# Substitutions in a minibinder against glutaredoxin 2

The target is glutaredoxin 2 from Actinomycetes.

Target sequence: MKATLGITLIGRQGCHLCEEAQNILAGVIARFAAENPLIEYVIDDVDVDSDLELRDKYSDEVPVLLINGQQVAFLKFDADRIYSRLGDFAKN

Starting binder sequence: DEYEEGLANARFFVDLYRESSPEEREEIERIFEEEFGKSKLRALKKVLPFDDEIELAFLERLASSPDVRRKIAAVVRRVLRRR

Predicted complex (target, then binder):
């Protein structure tokens, strides 16, 4: 059975940082998947304003990246750091 | 302009907060929370251990609208009055 990475990007419509983060994440996932072909990915884009609990928790931190439910990045994404964190979660 | 002034206020606040003693930080945090709420205080505290890029993104958000810029200016004034 393949290892599965749950990747959730929490953002807001019209947010420049969120658009930038989406572009960075897409590139990092593509690179990671090419180098780790046996991993299964579940990718979810979430609007922070769609739910009161999400808004309360994340509204001031978007864009937020969760891997397997754990927050690994917020506000400004770093491709190399995210790549490293994907590797950490894939080992477990 | 108003954006640049707001960004300068935000930077001044963060620098002051970082340079303050633990006791002074608690009071600064109370003043910040009164103006911005617990959620934004939580974000502030998450930002400060990180590098310049994450800090800059947060500062830019603190200068993002006239309302937010007024709030950061009020926080700065209140902190300075307690000194």
């Amino acid at each position: 059975m393949k290892a599965t990475l749950g990747i959730t990007l929490i953002g807001r419509q019209g947010c420049h940082l969120c658009e930038e983060a989406q572009n960075i994440l897409a590139g990092v996932i593509a690179r990671f998947a090419a180098e780790n072909p046996l991993i299964e990915y579940v990718i979810d884009d979430v609007d922070v304003d769609s739910d009161l609990e999400l808004r309360d928790k994340y509204s001031d931190e978007v864009p937020v990246l969760l891997i397997n439910g754990q927050q690994v990045a917020f506000l400004k994404f770093d491709a190399d750091r995210i790549y490293s964190r994907l590797g950490d979660f894939a080992k477990n | 302009d108003e954006y640049e002034e707001g960004l300068a206020n935000a930077r001044f606040f963060v620098d002051l907060y970082r340079e303050s003693s633990p006791e002074e930080r608690e009071e600064i945090e109370r003043i910040f929370e009164e103006e911005f709420g617990k959620s934004k205080l939580r974000a502030l505290k998450k930002v400060l251990p990180f590098d310049d890029e994450i800090e800059l993104a947060f500062l830019e958000r603190l200068a993002s609208s006239p309302d937010v810029r007024r709030k950061i200016a009020a926080v700065v004034r209140r902190v300075l009055r307690r000194r």

All structures and binding effects described here are computed, and none has been measured.

## Val47Ala

The starting design is the first baseline, the best design so far against which a variant is compared. Its Val47, in helix 3, packs against target Phe74. With Val47Ala, predicted binding is weaker, and the complex has no reliable pose. Alanine lacks two of valine's methyl groups and probably covers the aromatic ring less well. Val47 stays.

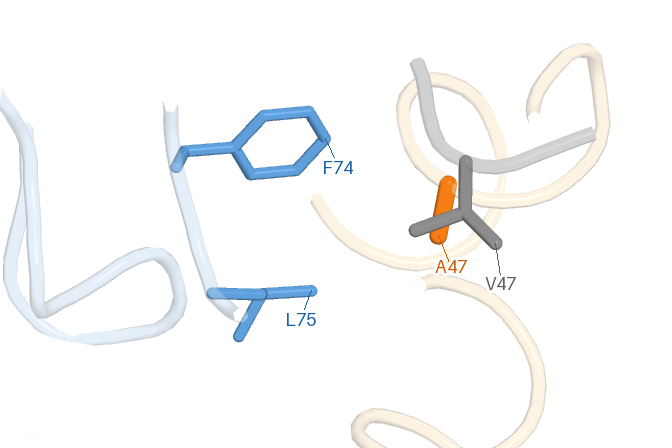
Val47Ala near target Phe74 and Leu75, with the old side chain in gray, the new one in orange and target residues in blue. Throughout, dashed lines are the polar contacts of just the one model drawn; the text goes by what most predictions agree on, which may be fewer bonds.

## Glu53Arg and Arg61Lys

Both substitutions fall in binder helix 4, where Glu53 lies against target Lys76 and Arg61 hydrogen-bonds to the backbone of target Val62. The modelled interface deteriorates, leaving the binder's placement uncertain. Arginine at 53 may repel Lys76, or lysine at 61 may be a poor stand-in for the guanidinium group. Neither is kept.

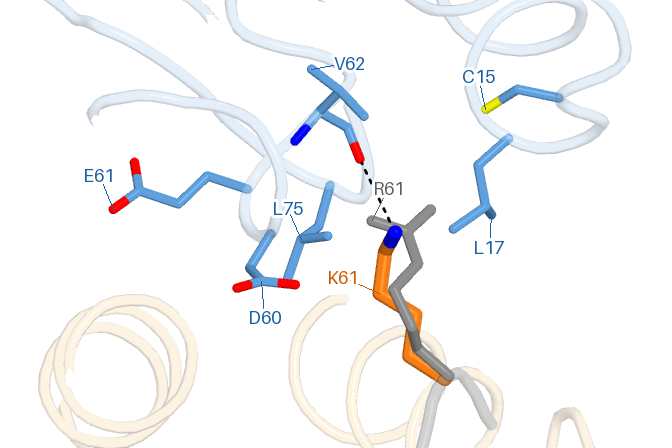
Arg61Lys with target Cys15, Leu17, Asp60, Glu61, Val62 and Leu75.

## Glu53Gln and Phe58Met

This variant neutralizes Glu53, next to target Lys76, and replaces helix 4 Phe58, which only grazes target Leu75. Computed binding goes down, and no clear pose emerges. The cause could be lost charge complementarity or altered packing around position 58. The baseline stands.

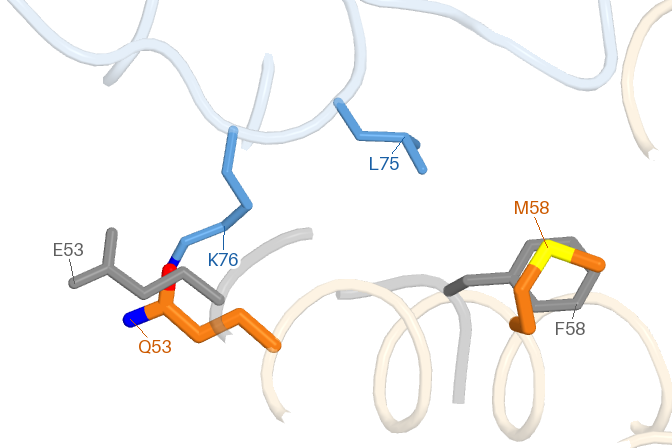
Glu53Gln and Phe58Met beside target Leu75 and Lys76.

## Ile54Val and Arg61Asp

Binder Ile54, in helix 4, contacts target Phe74 and Leu75, while Arg61 bonds to the target's Val62 backbone. The pair is predicted to be deleterious, and its contacts cannot be assigned. Aspartate cannot donate arginine's hydrogen bond and valine offers less nonpolar surface, so either could contribute. Both are dropped.

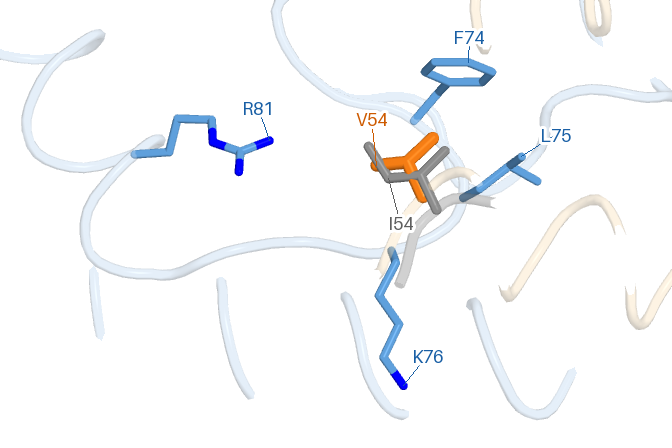
Ile54Val with target Phe74, Leu75, Lys76 and Arg81.

## Phe50Ala

Phe50, in the binder loop between helices 3 and 4, rests on target Phe74. Trimming it to alanine is predicted to boost binding. Ala50 makes no persistent target contact, so the gain is probably indirect: removing the bulky ring may let the neighbouring helices settle against the target. This variant becomes the baseline.

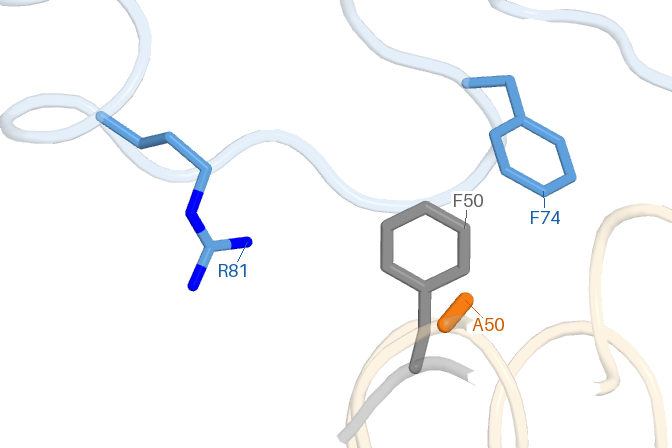
Phe50Ala near target Phe74 and Arg81.

## Ser39Tyr, Lys40Trp and Arg42Asp

Three helix 3 residues change together. Ser39 hydrogen-bonds to target Asp60; Lys40 meets that same aspartate through packing, a salt bridge and a backbone hydrogen bond; and Arg42 bonds to the backbone of target Asp56. Predicted binding is far weaker, with no dependable pose. Exchanging small or basic residues for two aromatics and an acid likely dismantles the polar network at this acidic patch. The baseline is retained.

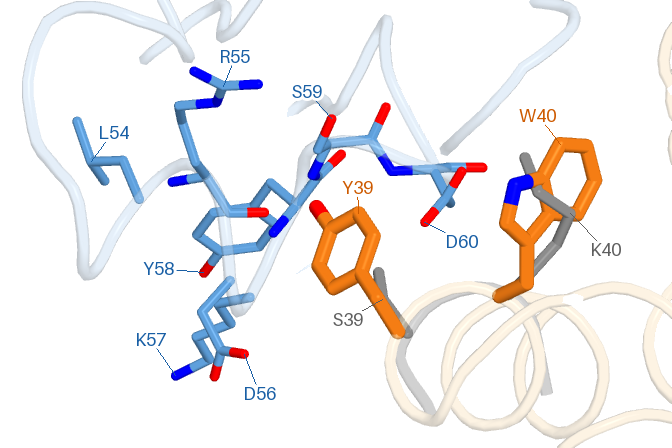
Ser39Tyr and Lys40Trp overlaid on the baseline pose, near target residues Leu54 through Asp60.

## Ile54Val

Here binder Ile54, which packs against target Phe74 and Leu75, is shortened on its own. The substitution is predicted to be neutral. Valine keeps both contacts, suggesting that isoleucine's extra carbon is dispensable. That points to Arg61Asp as the likelier problem in the earlier pair, although the baseline has since changed. Ile54 remains for now.

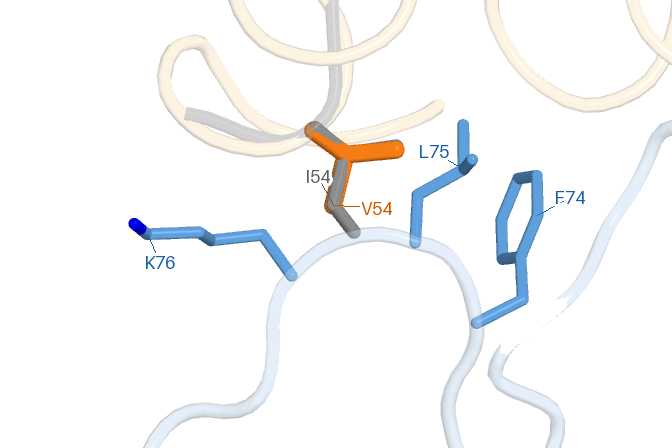
Ile54Val against target Phe74, Leu75 and Lys76.

## Val47Tyr

Binder Val47, a partner of target Phe74, becomes a large aromatic. Computed binding goes down sharply, and the binder has no well-defined position. Since alanine was also unfavorable, the site seems to select for size, with tyrosine too bulky and alanine too small. Valine is kept.

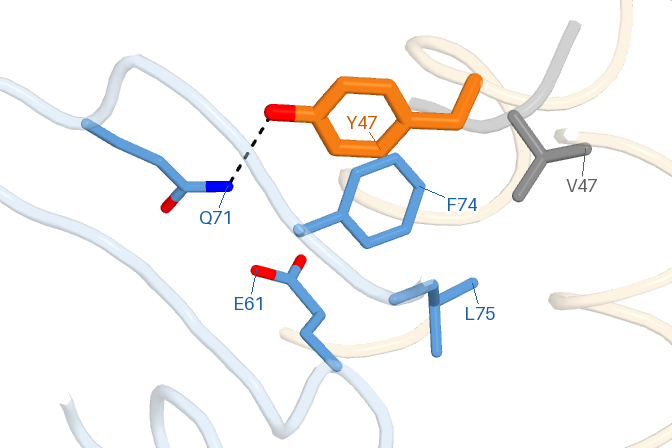
Val47Tyr among target Glu61, Gln71, Phe74 and Leu75.

## Arg42Pro

Arg42 reaches from binder helix 3 to the backbone of target Asp56. Proline here is predicted to diminish binding greatly, and no trustworthy pose remains. It cannot make the side-chain hydrogen bond and may also distort a helix that carries much of the interface. The baseline is unchanged.

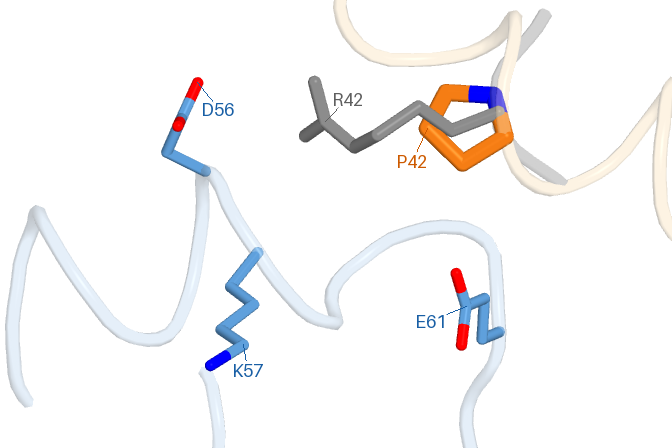
Arg42Pro superimposed on the baseline pose, with target Asp56, Lys57 and Glu61.

## Lys40Tyr and Lys46Trp

Binder Lys40 pairs with target Asp60. Lys46, also in helix 3, forms a salt bridge with target Glu61, packs against it and Phe74, and hydrogen-bonds to target Gln71. With both lysines replaced, the modelled interface deteriorates severely and the docking is unresolved. Neither aromatic can form a salt bridge, a plausible cause, though their separate effects are unknown. The variant is discarded.

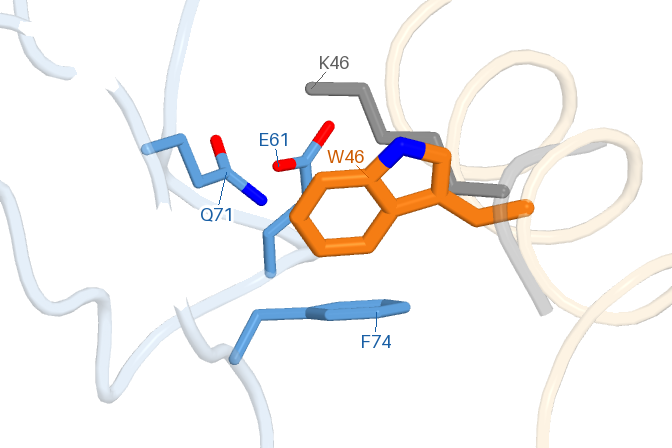
Lys46Trp laid over the baseline pose, with target Glu61, Gln71 and Phe74.

## Pro49Leu and Ile54Val

Binder Pro49, at the end of helix 3, has no lasting target contact, whereas Ile54 touches target Phe74 and Leu75. Predicted binding is stronger for this pair. Leu49 stays off the target, Val54 preserves both contacts, and binder Ala50 now packs against Phe74. Because Ile54Val alone was neutral, Pro49Leu or the combination probably accounts for the gain, perhaps by letting the loop shift. Both are carried forward.

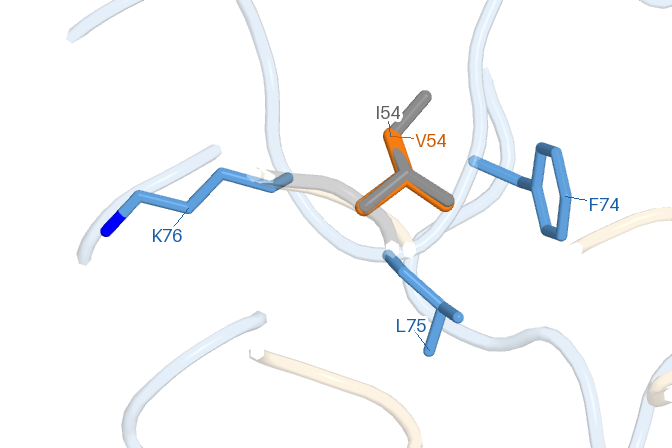
Ile54Val alongside target Phe74, Leu75 and Lys76.

## Phe36Asn and Glu53Asp

Phe36 sits in a binder loop without a regular target partner, and Glu53 lies against target Lys76. The modelled interface improves with these substitutions. Asn36 gains no steady contact, while Asp53 still packs against Lys76 and preserves the negative charge. The contacts do not reveal why this helps or which substitution matters. Both join the baseline.

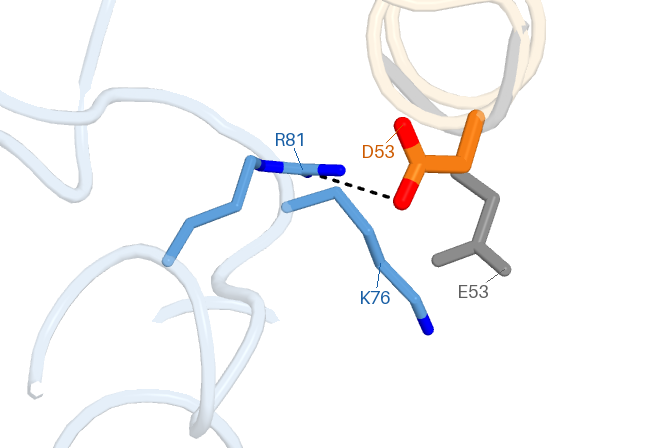
Glu53Asp near target Lys76 and Arg81.

## Ala43Tyr and Lys46Gln

In binder helix 3, Ala43 sits against target Asp60, and Lys46 engages target Glu61, Gln71 and Phe74. The variant is predicted to be strongly deleterious and yields no convincing pose. Tyrosine may not fit in alanine's space, and uncharged glutamine cannot sustain the Glu61 salt bridge. Neither is adopted.

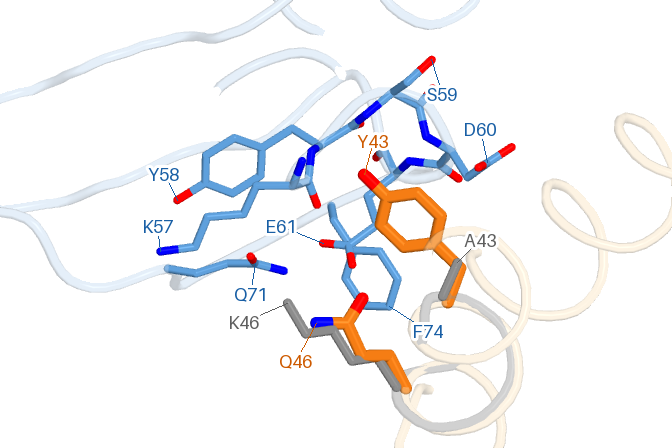
Ala43Tyr and Lys46Gln placed on the baseline pose, with target Lys57 through Glu61, Gln71 and Phe74.

## Ala43Trp and Val47Ile

Binder Ala43 and Val47, which touch target Asp60 and Phe74 respectively, both grow. Computed binding goes down steeply, and the arrangement of the chains is uncertain. Crowding by tryptophan would fit the earlier result with tyrosine at 43, but neither aromatic was tried alone, and isoleucine may contribute. The baseline holds.

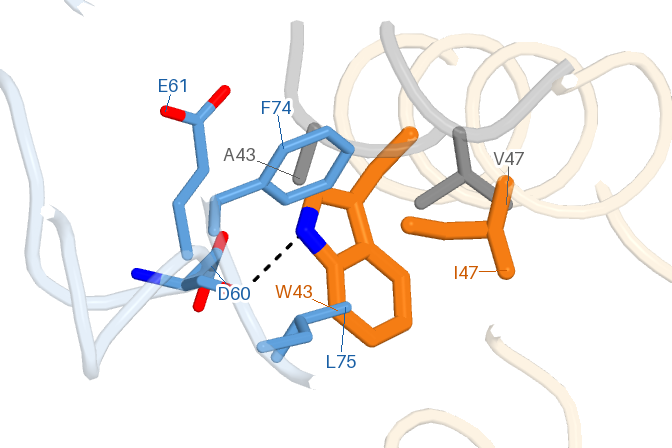
Ala43Trp and Val47Ile facing target Asp60, Glu61, Phe74 and Leu75.

## Lys40Tyr and Val54Glu

These substitutions replace binder Lys40, salt-bridged to target Asp60, and Val54, packed against target Phe74 and Leu75. Predicted binding is much weaker, without a credible pose. One removes a charge pair and the other brings a carboxylate to a hydrophobic patch, so either could be responsible. Both are rejected.

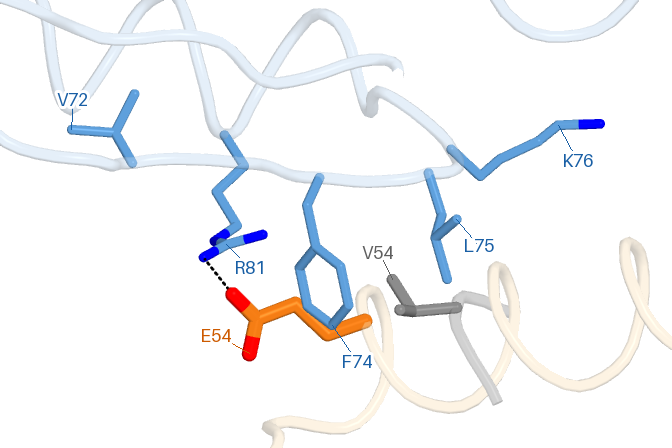
Val54Glu with target Val72, Phe74, Leu75, Lys76 and Arg81.

## Asp1Ser, Glu23Gly and Arg25Gln

Asp1 is the binder's N-terminal residue, and Glu23 and Arg25 lie in helix 2; none makes sustained contact with the target. Together the substitutions are predicted to be beneficial. The new residues also lack steady target contacts, which leaves the gain unexplained, although changes in the binder's charge or folding are possible. All three are kept.

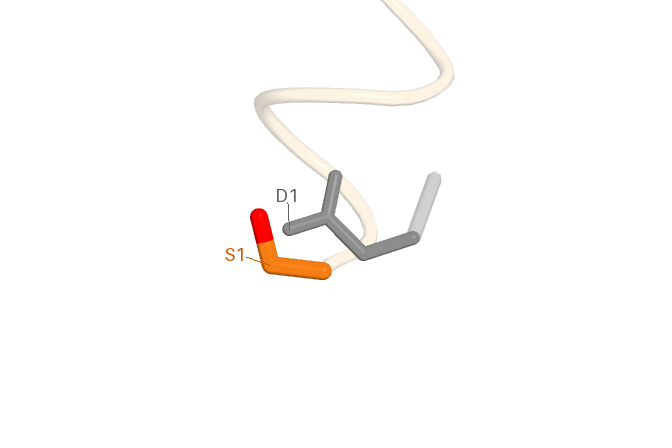
Asp1Ser, with no target residue close enough to be shown.

## The resulting design

The last variant is the best overall, with a confidently modelled interface and far stronger predicted binding than the starting design. It carries Asp1Ser, Glu23Gly, Arg25Gln, Phe36Asn, Pro49Leu, Phe50Ala, Glu53Asp and Ile54Val.

Final binder sequence: SEYEEGLANARFFVDLYRESSPGEQEEIERIFEEENGKSKLRALKKVLLADDDVELAFLERLASSPDVRRKIAAVVRRVLRRR

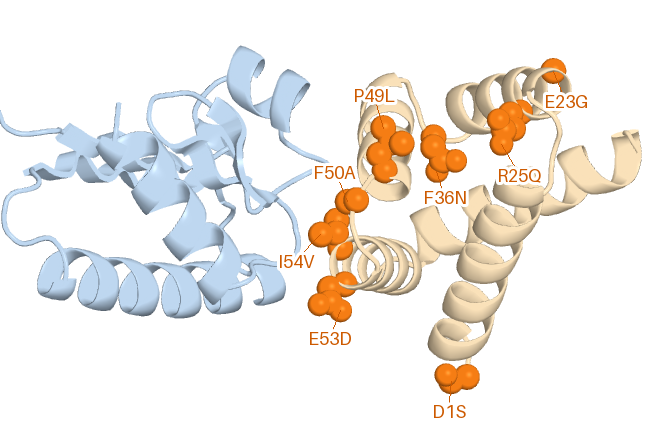
The final complex, with the target in pale blue, the binder in pale orange and side chains that differ from the start as orange spheres.

## What the predictions favor

At the target's acidic stretch, the predictions favor polar and basic residues on binder helix 3: Ser39 and Lys40 for Asp60, Lys46 for Glu61, and Arg42 for the Asp56 backbone. A small Ala43 fits between them. From helix 4, Arg61 bonds to and packs against target Val62.

Around target Phe74 and Leu75, they favor compact nonpolar side chains: valine at binder position 47, alanine at 50, and valine or isoleucine at 54, with Phe58 also resting on Leu75. Acidic residues suit the basic edge, where binder Asp53 lies against target Lys76 and Asp51 forms a salt bridge with target Arg81.

The predictions argue against alanine or tyrosine at binder position 47 and proline at 42. They also disfavor aromatics at 39, 40, 43 and 46, an acid at 54, loss of the negative charge at 53 and replacement of Arg61, though that evidence comes only from combined substitutions. Positions off the interface are worth exploring too, since changing them can raise computed binding.